Student: What surface of the target does this antibody Fv cover?

Tutor: Mainly a helix and the neighboring strand of a Vibrio YdhG-like domain-containing protein, where hydrophobic and charged side chains lie close together. Every structure, gain, loss and tie here is computed rather than measured.

Student: The target is: MQYDLDVRSDHKTLFLLIRRILIEDFKLLETRKQRITSYSTPNGGVCHMRTTKSGVDIGFLKGIHMIDTYNKLTGTGKVMRVLSIKDAELKIIIHYLSQAIKISTTTR

The starting binder is: VH: QVQLVQSGAEVKKPGASVKVSCKASGYGATTSYIHWVRQAPGQGLEWMGRIILEADLTKYAPRLQDRVTMTRDTSTSTVYMELSSLRSEDTAVYYCARDDVATHTYMAYWGQGTTVTVSS VL: DVVMTQSPLSLPVTLGQPASISCKSSQSLLDRNGDTTLNWFQQRPGQSPRRLIYEVSNRASGVPDRFSGSGSGTDFTLKISRVEAEDVGVYYCMQALGGPPTFGQGTRLEIK

A model of the two together, with the target as the first chain:
């Protein structure tokens, strides 16, 4: 499982910190898949997360609807956008997470 | 080494407010879950709330949410707990406690405690 | 809120003998991710609480191996295999199942 790699990564502290926010503060359901860890509400998927060589990537499943206030979202896909995180910039991270959750509760 | 150093003892009258500080060593703007837990004389532990030091994300105990405010100063790695409209039953030792997120350990490190006495 | 009930509340023990402290929760502490966030703290006389056991059975760094935790669901136990004089104090269990953390009432361990 990708989760097993993430908790042994050089970036495990950052991964586990964001994971705790997703589960405890945003009440998302974690589903561990072979290649990624997904986070959802009863209304559907919100984001997925994994470690990379340089940090942690959060993929927002409805990212096209998000306002990229800090100019940190990437991706050219139809709907998904990615936030690549190297440091615990939690104010920025929470800003994007809060948007993603609101979008998931108001759109299907 | 993780250390939490709290401000000194306070004596207050009913109706006043108290603000207790908790300085975390070795952490600048680094993220920490800092909890506040109080212990009345001869009593057990009561969780009051917590703040994430890096972000303005708080959660308060429902019984205290109208009277407690937690704030932070990331430049000094310090969090503050303010309790207003003090009553005699608020007499307690107030602790800050920090999680260890890497080991999923709640309240892994505790401050020395701050005695707050509320008397007329 | 999850109510945590400890027994006994007072535990006099002969030095070198085992001790056992029970902690029961008003609901299962198994969360939807399969984790059980049940912790034990020790408060020696005149000191701040310190972490002892996390996630039911894991000893915190610096905790002697005579301390062990066990349990599941709603029933949890802290054991001390051989009580030493330094073990005098109050022991608290605590849950953190996503709502407000709550503590048990405390168990006062004393040497008789």
């Amino acid at each position: 499982m990708q989760y097993d790699l993430d908790v042994r990564s050089d970036h495990k502290t950052l991964f586990l910190l964001i994971r705790r926010i997703l589960i405890e503060d945003f009440k998302l359901l974690e589903t561990r898949k072979q290649r990624i860890t997904s986070y959802s509400t009863p209304n559907g998927g919100v984001c997925h997360m994994r470690t990379t060589k340089s940090g942690v990537d959060i993929g927002f499943l409805k990212g096209i609807h998000m306002i990229d206030t800090y100019n940190k979202l990437t991706g050219t896909g139809k709907v998904m956008r990615v936030l690549s995180i190297k440091d615990a910039e939690l104010k920025i991270i929470i800003h994007y997470l809060s948007q993603a959750i609101k979008i998931s509760t108001t759109t299907r | 080494q993780v250390q939490l150093v709290q401000s000194g003892a306070e004596v207050k009258k009913p109706g006043a407010s108290v603000k207790v500080s908790c300085k975390a060593s070795g952490y600048g703007a680094t993220t920490s879950y800092i909890h506040w837990v109080r212990q009345a004389p001869g009593q057990g532990l009561e969780w009051m709330g917590r703040i994430i030091l890096e972000a303005d994300l708080t959660k308060y105990a429902p019984r205290l949410q109208d009277r407690v405010t937690m704030t932070r100063d990331t430049s000094t790695s310090t969090v503050y707990m303010e309790l207003s409209s003090l009553r005699s039953e608020d007499t307690a030792v107030y602790y800050c406690a920090r999680d260890d997120v890497a080991t999923h350990t709640y309240m892994a490190y505790w401050g020395q405690g701050t005695t707050v006495t509320v008397s007329s | 809120d999850v109510v945590m009930t400890q027994s006994p509340l007072s535990l006099p023990v002969t030095l070198g003998q085992p001790a056992s402290i029970s902690c029961k929760s008003s609901q299962s502490l198994l969360d939807r991710n399969g984790d059980t966030t049940l912790n034990w703290f020790q408060q020696r006389p005149g000191q701040s609480p310190r972490r002892l056991i996390y996630e039911v059975s894991n000893r915190a760094s610096g905790v002697p191996d005579r301390f062990s935790g066990s349990g599941s669901g709603t029933d949890f136990t802290l054991k001390i295999s051989r009580v030493e004089a330094e073990d005098v104090g109050v022991y608290y269990c605590m849950q953190a199942l996503g709502g407000p953390p709550t503590f048990g009432q405390g168990t006062r361990l004393e040497i008789k």

Tutor: Numbering runs sequentially along each chain. Binder residues are labelled heavy-chain or light-chain, and unlabelled ones are the target's. Each candidate is compared with the parent, the best design so far.

Student: Heavy-chain H104, in CDR-H3, has no lasting target contact. Should I expect heavy-chain H104Q to boost binding?

Tutor: Yes, a boost is predicted, and this becomes the parent. The glutamine rests against L16, and heavy-chain I52 gains contact with I21. A flexible polar side chain may fit here more easily than a ring.

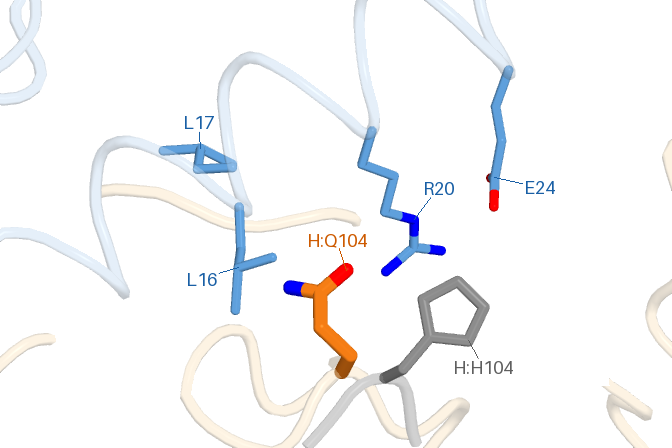
Heavy-chain H104Q, with the old side chain gray, the new one orange, and target L16, L17, R20 and E24 blue. The close-ups each come from a single predicted structure, whose polar contacts are dashed; the discussion ignores those that don't recur across predictions.

Student: Heavy-chain R50 forms a salt bridge with D25, while heavy-chain Y106 lies against R20 and hydrogen-bonds to E24. With heavy-chain R50L+Y106L, would binding suffer?

Tutor: Yes, predicted binding suffers badly, so the parent stays. No reliable pose emerges. Leucine can make neither polar interaction with these acidic residues, a plausible cause, though the edits cannot be separated.

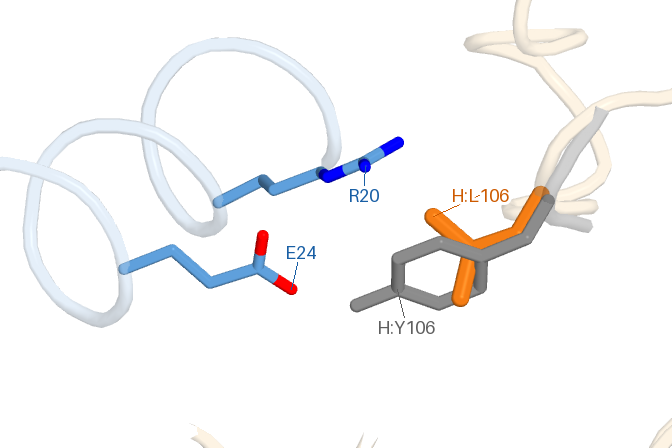
Heavy-chain Y106L laid onto the parent's pose, with target R20 and E24.

Student: Heavy-chain Q104 rests on L16. Is the heavy-chain Q104T candidate worse at binding than the parent?

Tutor: No, they're predicted to be comparable, and glutamine stays. Threonine only grazes L16, suggesting that close packing there is not essential.

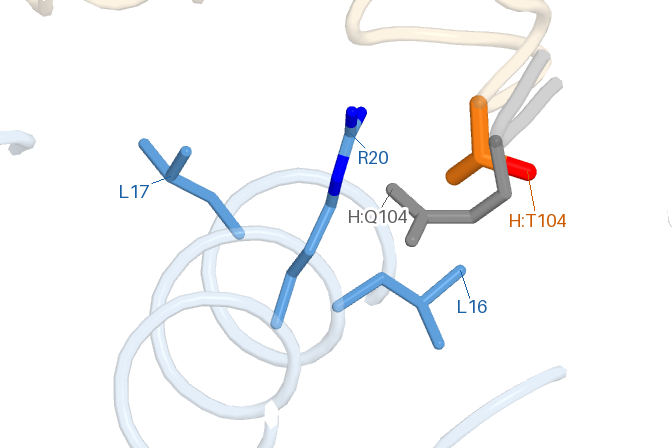
Heavy-chain Q104T beside target L16, L17 and R20.

Student: Light-chain D35, in CDR-L1, pairs with R19 in the starting design, but in this parent neither it nor light-chain P100 holds a contact. Is light-chain D35E+P100L better, worse or a tie?

Tutor: Better, by a large predicted margin, and both edits carry forward. The glutamate bridges to R19 and R32, while the leucine has no stable partner. Heavy-chain R50 adds a salt bridge with E24, and heavy-chain Q104 meets L17 and hydrogen-bonds to R20. Glutamate's extra reach may help, but neither edit is tested alone.

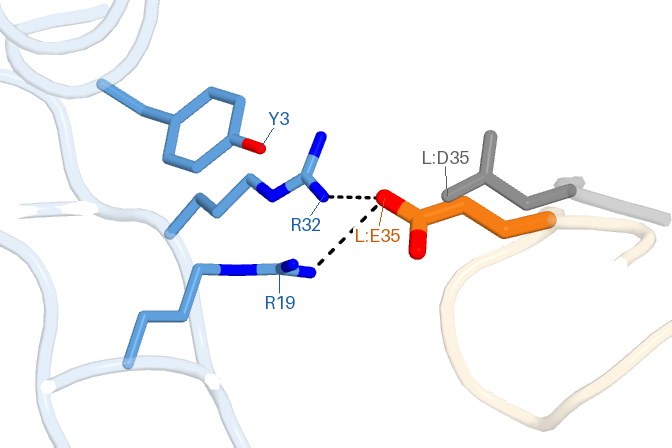
Light-chain D35E with target Y3, R19 and R32.

Student: Heavy-chain I52, in CDR-H2, touches I21, and heavy-chain Q104 contacts L16, L17 and R20. Does heavy-chain I52L+Q104N cost us anything in binding?

Tutor: No, it gains predicted binding and becomes the parent. Leucine spans I21 and L90, while asparagine keeps L16 and the hydrogen bond to R20. Heavy-chain V101 meets L17, and light-chain N33 engages E30 and the target's R32. Fuller coverage of the hydrophobic patch may contribute.

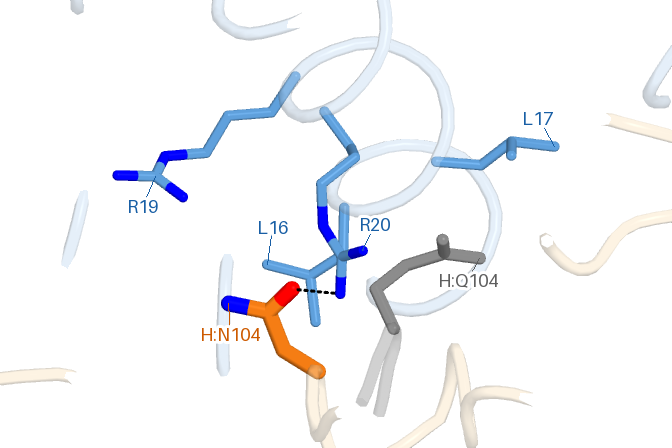
Heavy-chain Q104N with target L16, L17, R19 and R20.

Student: Heavy-chain N104 contacts L16 and R20, and light-chain E35 pairs with R19 and R32. Would heavy-chain N104Y + light-chain E35D make the binder better?

Tutor: Probably not; it looks worse in the predictions and is dropped. Aspartate keeps both salt bridges, and tyrosine lies against L16 and R20 without the hydrogen bond. That loss or the shorter acid could be responsible.

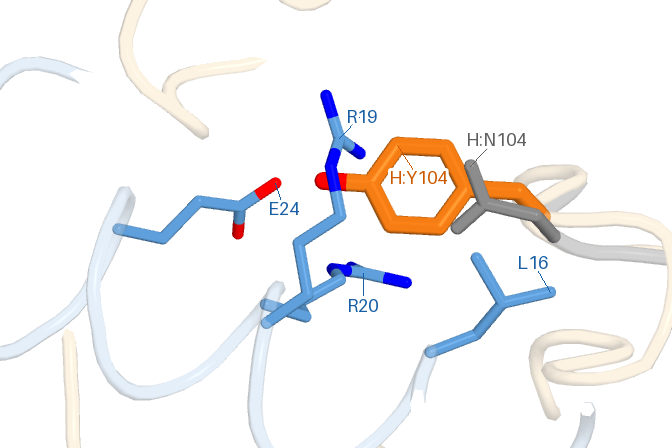
Heavy-chain N104Y with target L16, R19, R20 and E24.

Student: Heavy-chain E54 leans on L90, and heavy-chain N104 still contacts L16 and R20. Should I expect heavy-chain E54G+N104Q to boost binding?

Tutor: Yes, a boost is expected, and this is the new parent. Glycine just brushes L90, while glutamine covers L16, L17 and R20, keeping the hydrogen bond. Light-chain R32 bonds to E30's backbone, although heavy-chain V101 leaves L17 and heavy-chain R50 nears the like-charged R20. Removing an acid from beside a leucine may help, as may the longer amide.

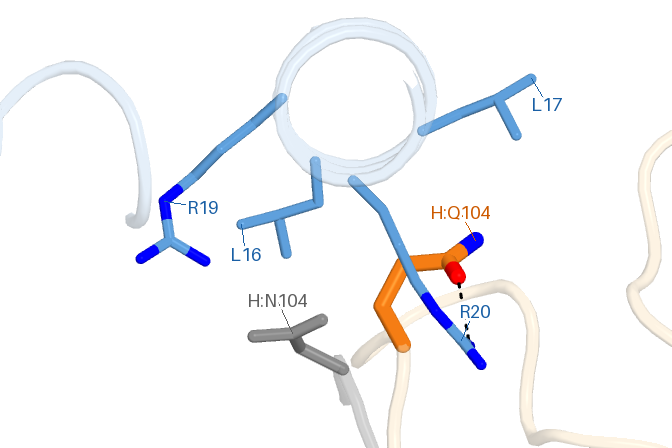
Heavy-chain N104Q with target L16, L17, R19 and R20.

Student: Heavy-chain Y27 grazes T13, and heavy-chain L52 spans I21 and L90. With heavy-chain Y27H+L52Y, would binding suffer?

Tutor: Yes, modelled binding falls sharply, and neither edit is kept. Histidine holds no contact, and the new tyrosine touches L17 and L90 but leaves I21. Its ring may be too bulky for the spot leucine fills.

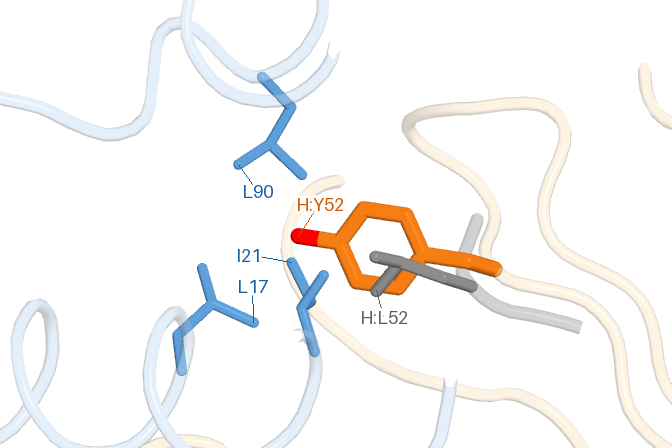
Heavy-chain L52Y among target L17, I21 and L90.

Student: Heavy-chain L53 has no regular partner, and heavy-chain A102 skims T13 and L16. Is heavy-chain L53N+A102P worse at binding than the parent?

Tutor: No, their computed binding is comparable, so the parent stands. Asparagine brushes L90, and proline skims the same residues as alanine. Both positions seem peripheral.

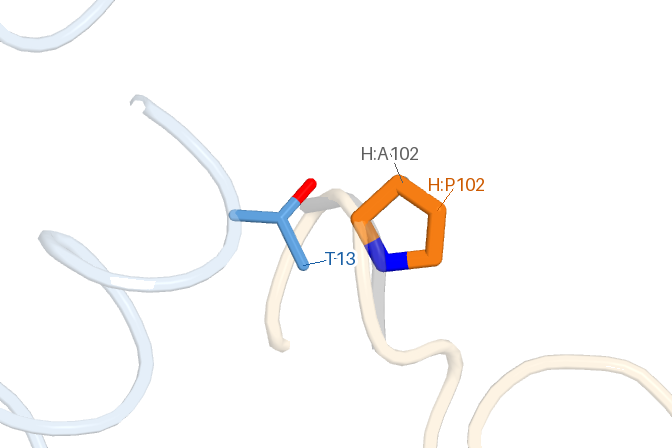
Heavy-chain A102P near target T13.

Student: Heavy-chain L57 sits against I21, D25 and I94, and heavy-chain D99 forms a salt bridge with R20. How would you tag heavy-chain L57F+D99S: better, worse or tie?

Tutor: Worse, by a wide predicted margin, so it is set aside. The pose moves, phenylalanine trades I21 for F26, and serine holds no contact. Heavy-chain Y33 also loses R20, and heavy-chain R50 loses E24. Leaving R20 without its acidic partner probably hurts, and the larger ring may too.

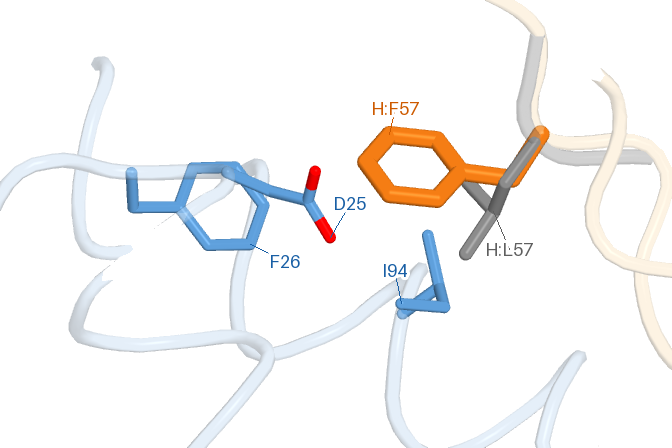
Heavy-chain L57F, with the parent laid onto the new pose, beside target D25, F26 and I94.

Student: Heavy-chain L57 still touches I21, D25 and I94. Does heavy-chain L57W alone cost us anything?

Tutor: Yes, predicted binding drops, and leucine stays. Tryptophan keeps those neighbors and adds F26, but heavy-chain K59 approaches the like-charged K27, and light-chain R32 loses its bond to E30. The added bulk may disturb the surrounding fit.

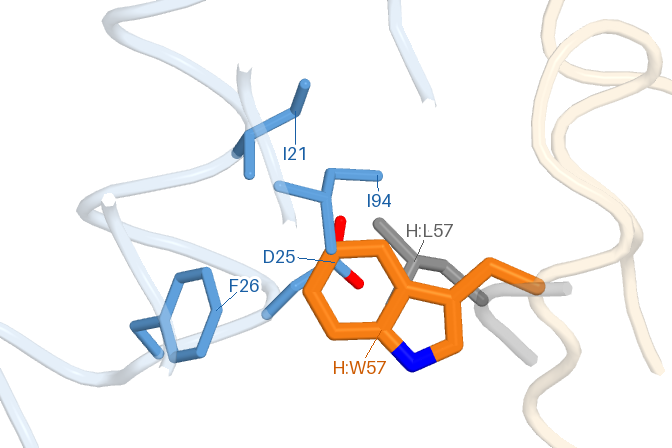
Heavy-chain L57W with target I21, D25, F26 and I94.

Student: Heavy-chain Y33, in CDR-H1, lies on R20 and hydrogen-bonds to D25, while heavy-chain L57 covers I21, D25 and I94. Would heavy-chain Y33Q+L57R make the binder better?

Tutor: Probably not; it is predicted to be much worse, so the parent remains. Glutamine keeps only R20. Arginine pairs with D25 and touches I94 but gives up I21, the binder shifts, and heavy-chain R50 loses E24. A charge may suit this partly hydrophobic site poorly, even with a salt bridge, though the glutamine could share the blame.

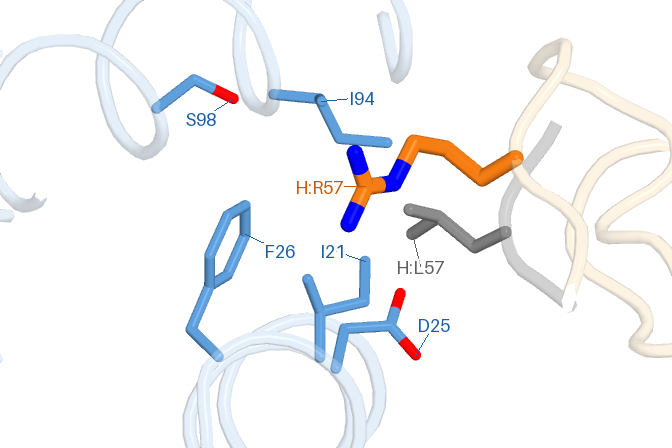
Heavy-chain L57R with target I21, D25, F26, I94 and S98.

Student: Heavy-chain D99 pairs with R20, and heavy-chain T103 hardly reaches L16. Should I expect heavy-chain D99Q+T103Y to boost binding?

Tutor: No, expect a steep decline; neither edit carries forward. Tyrosine contacts L16 and hydrogen-bonds to T13, but glutamine loses R20, as does heavy-chain Y33. Both candidates lacking heavy-chain D99 fare badly, which suggests its charge matters, although neither isolates it.

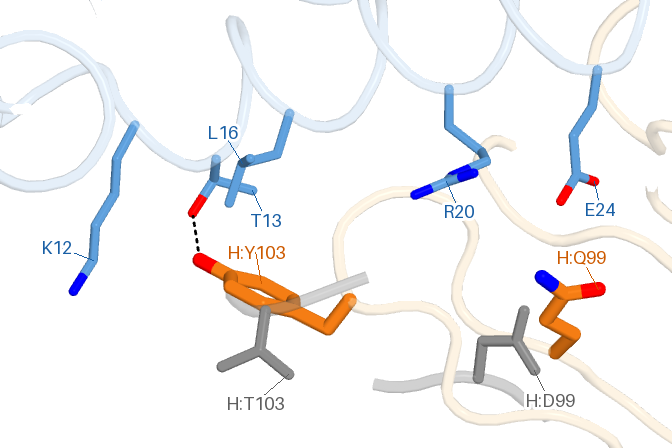
Heavy-chain D99Q+T103Y with target K12, T13, L16, R20 and E24.

Student: Heavy-chain Y33 contacts R20 and D25, and heavy-chain T103 grazes L16. With heavy-chain Y33L+T103V, would binding suffer?

Tutor: No, it is predicted to hold steady, and the parent is kept. Leucine still lies on R20, and valine has no lasting contact. The tyrosine's hydrogen bond to D25 therefore seems dispensable here.

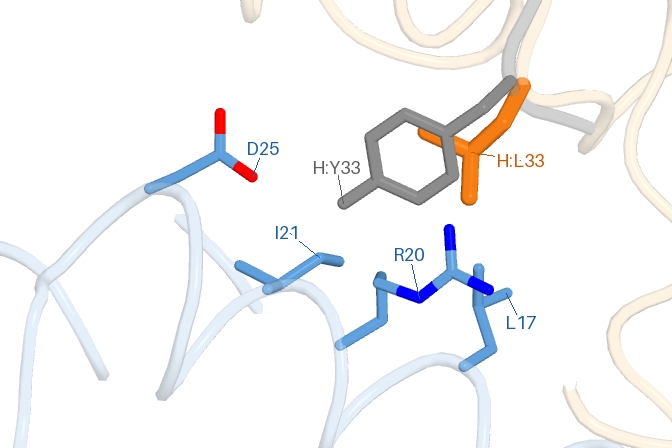
Heavy-chain Y33L with target L17, R20, I21 and D25.

Student: Heavy-chain T103 brushes L16, and light-chain E35 bridges R19 and R32. Is heavy-chain T103G + light-chain E35W worse at binding than the parent?

Tutor: Yes, far worse in the predictions, so it is dropped. Glycine skims L16 and R20, tryptophan rests on R19 with both salt bridges gone, and heavy-chain Q104 loses L16 and L17. The missing charge is a likely cause, and glycine may also loosen the loop.

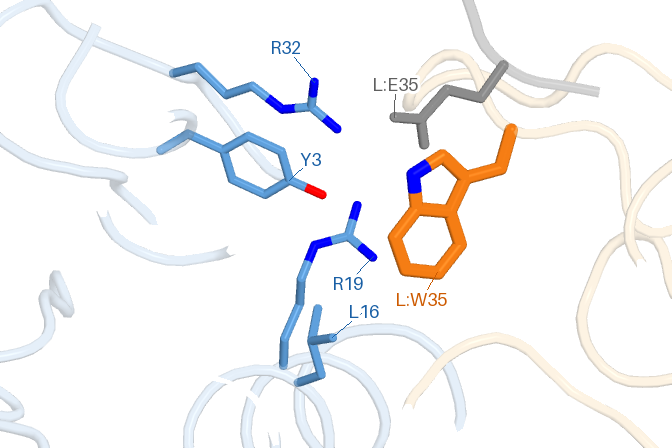
Light-chain E35W with target Y3, L16, R19 and R32.

Student: Which candidate ranks best overall?

Tutor: The one carrying heavy-chain I52L+E54G+H104Q and light-chain D35E+P100L. It is predicted to bind far better than the start, with a confidently modelled interface. Its sequence is: VH: QVQLVQSGAEVKKPGASVKVSCKASGYGATTSYIHWVRQAPGQGLEWMGRILLGADLTKYAPRLQDRVTMTRDTSTSTVYMELSSLRSEDTAVYYCARDDVATQTYMAYWGQGTTVTVSS VL: DVVMTQSPLSLPVTLGQPASISCKSSQSLLDRNGETTLNWFQQRPGQSPRRLIYEVSNRASGVPDRFSGSGSGTDFTLKISRVEAEDVGVYYCMQALGGLPTFGQGTRLEIK

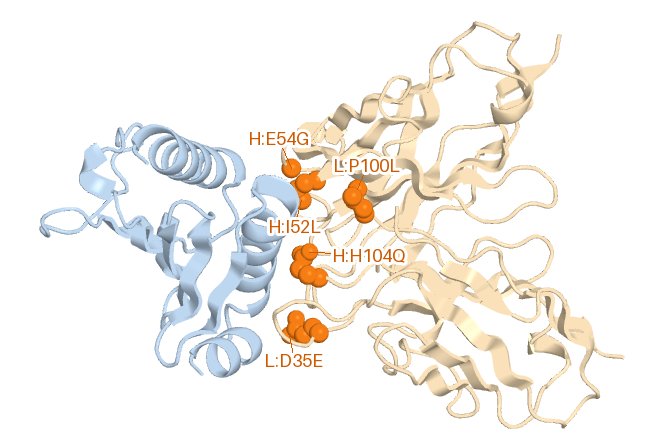
The final complex, with the target pale blue, the binder pale orange, and side chains that differ from the start as orange spheres.

Student: What does this target want from a binder?

Tutor: The predictions favor complementary charges: heavy-chain D99 against R20, light-chain E35 against R19 and R32, and heavy-chain R50 against E24 and D25. Around R20 they favor packing from heavy-chain Y106, which also hydrogen-bonds to E24, tyrosine or leucine at heavy-chain 33, and a neutral, polar, ring-free side chain at heavy-chain 104. The hydrophobic patch of I21, L90 and I94 suits leucines at heavy-chain 52 and 57, with glycine accepted at heavy-chain 54.

Much of this rests on paired edits, so individual roles remain inferences. Still, the predictions argue against removing the charged partners, putting aromatic rings at heavy-chain 52, 57 or 104, or placing arginine at heavy-chain 57, even where new contacts appear.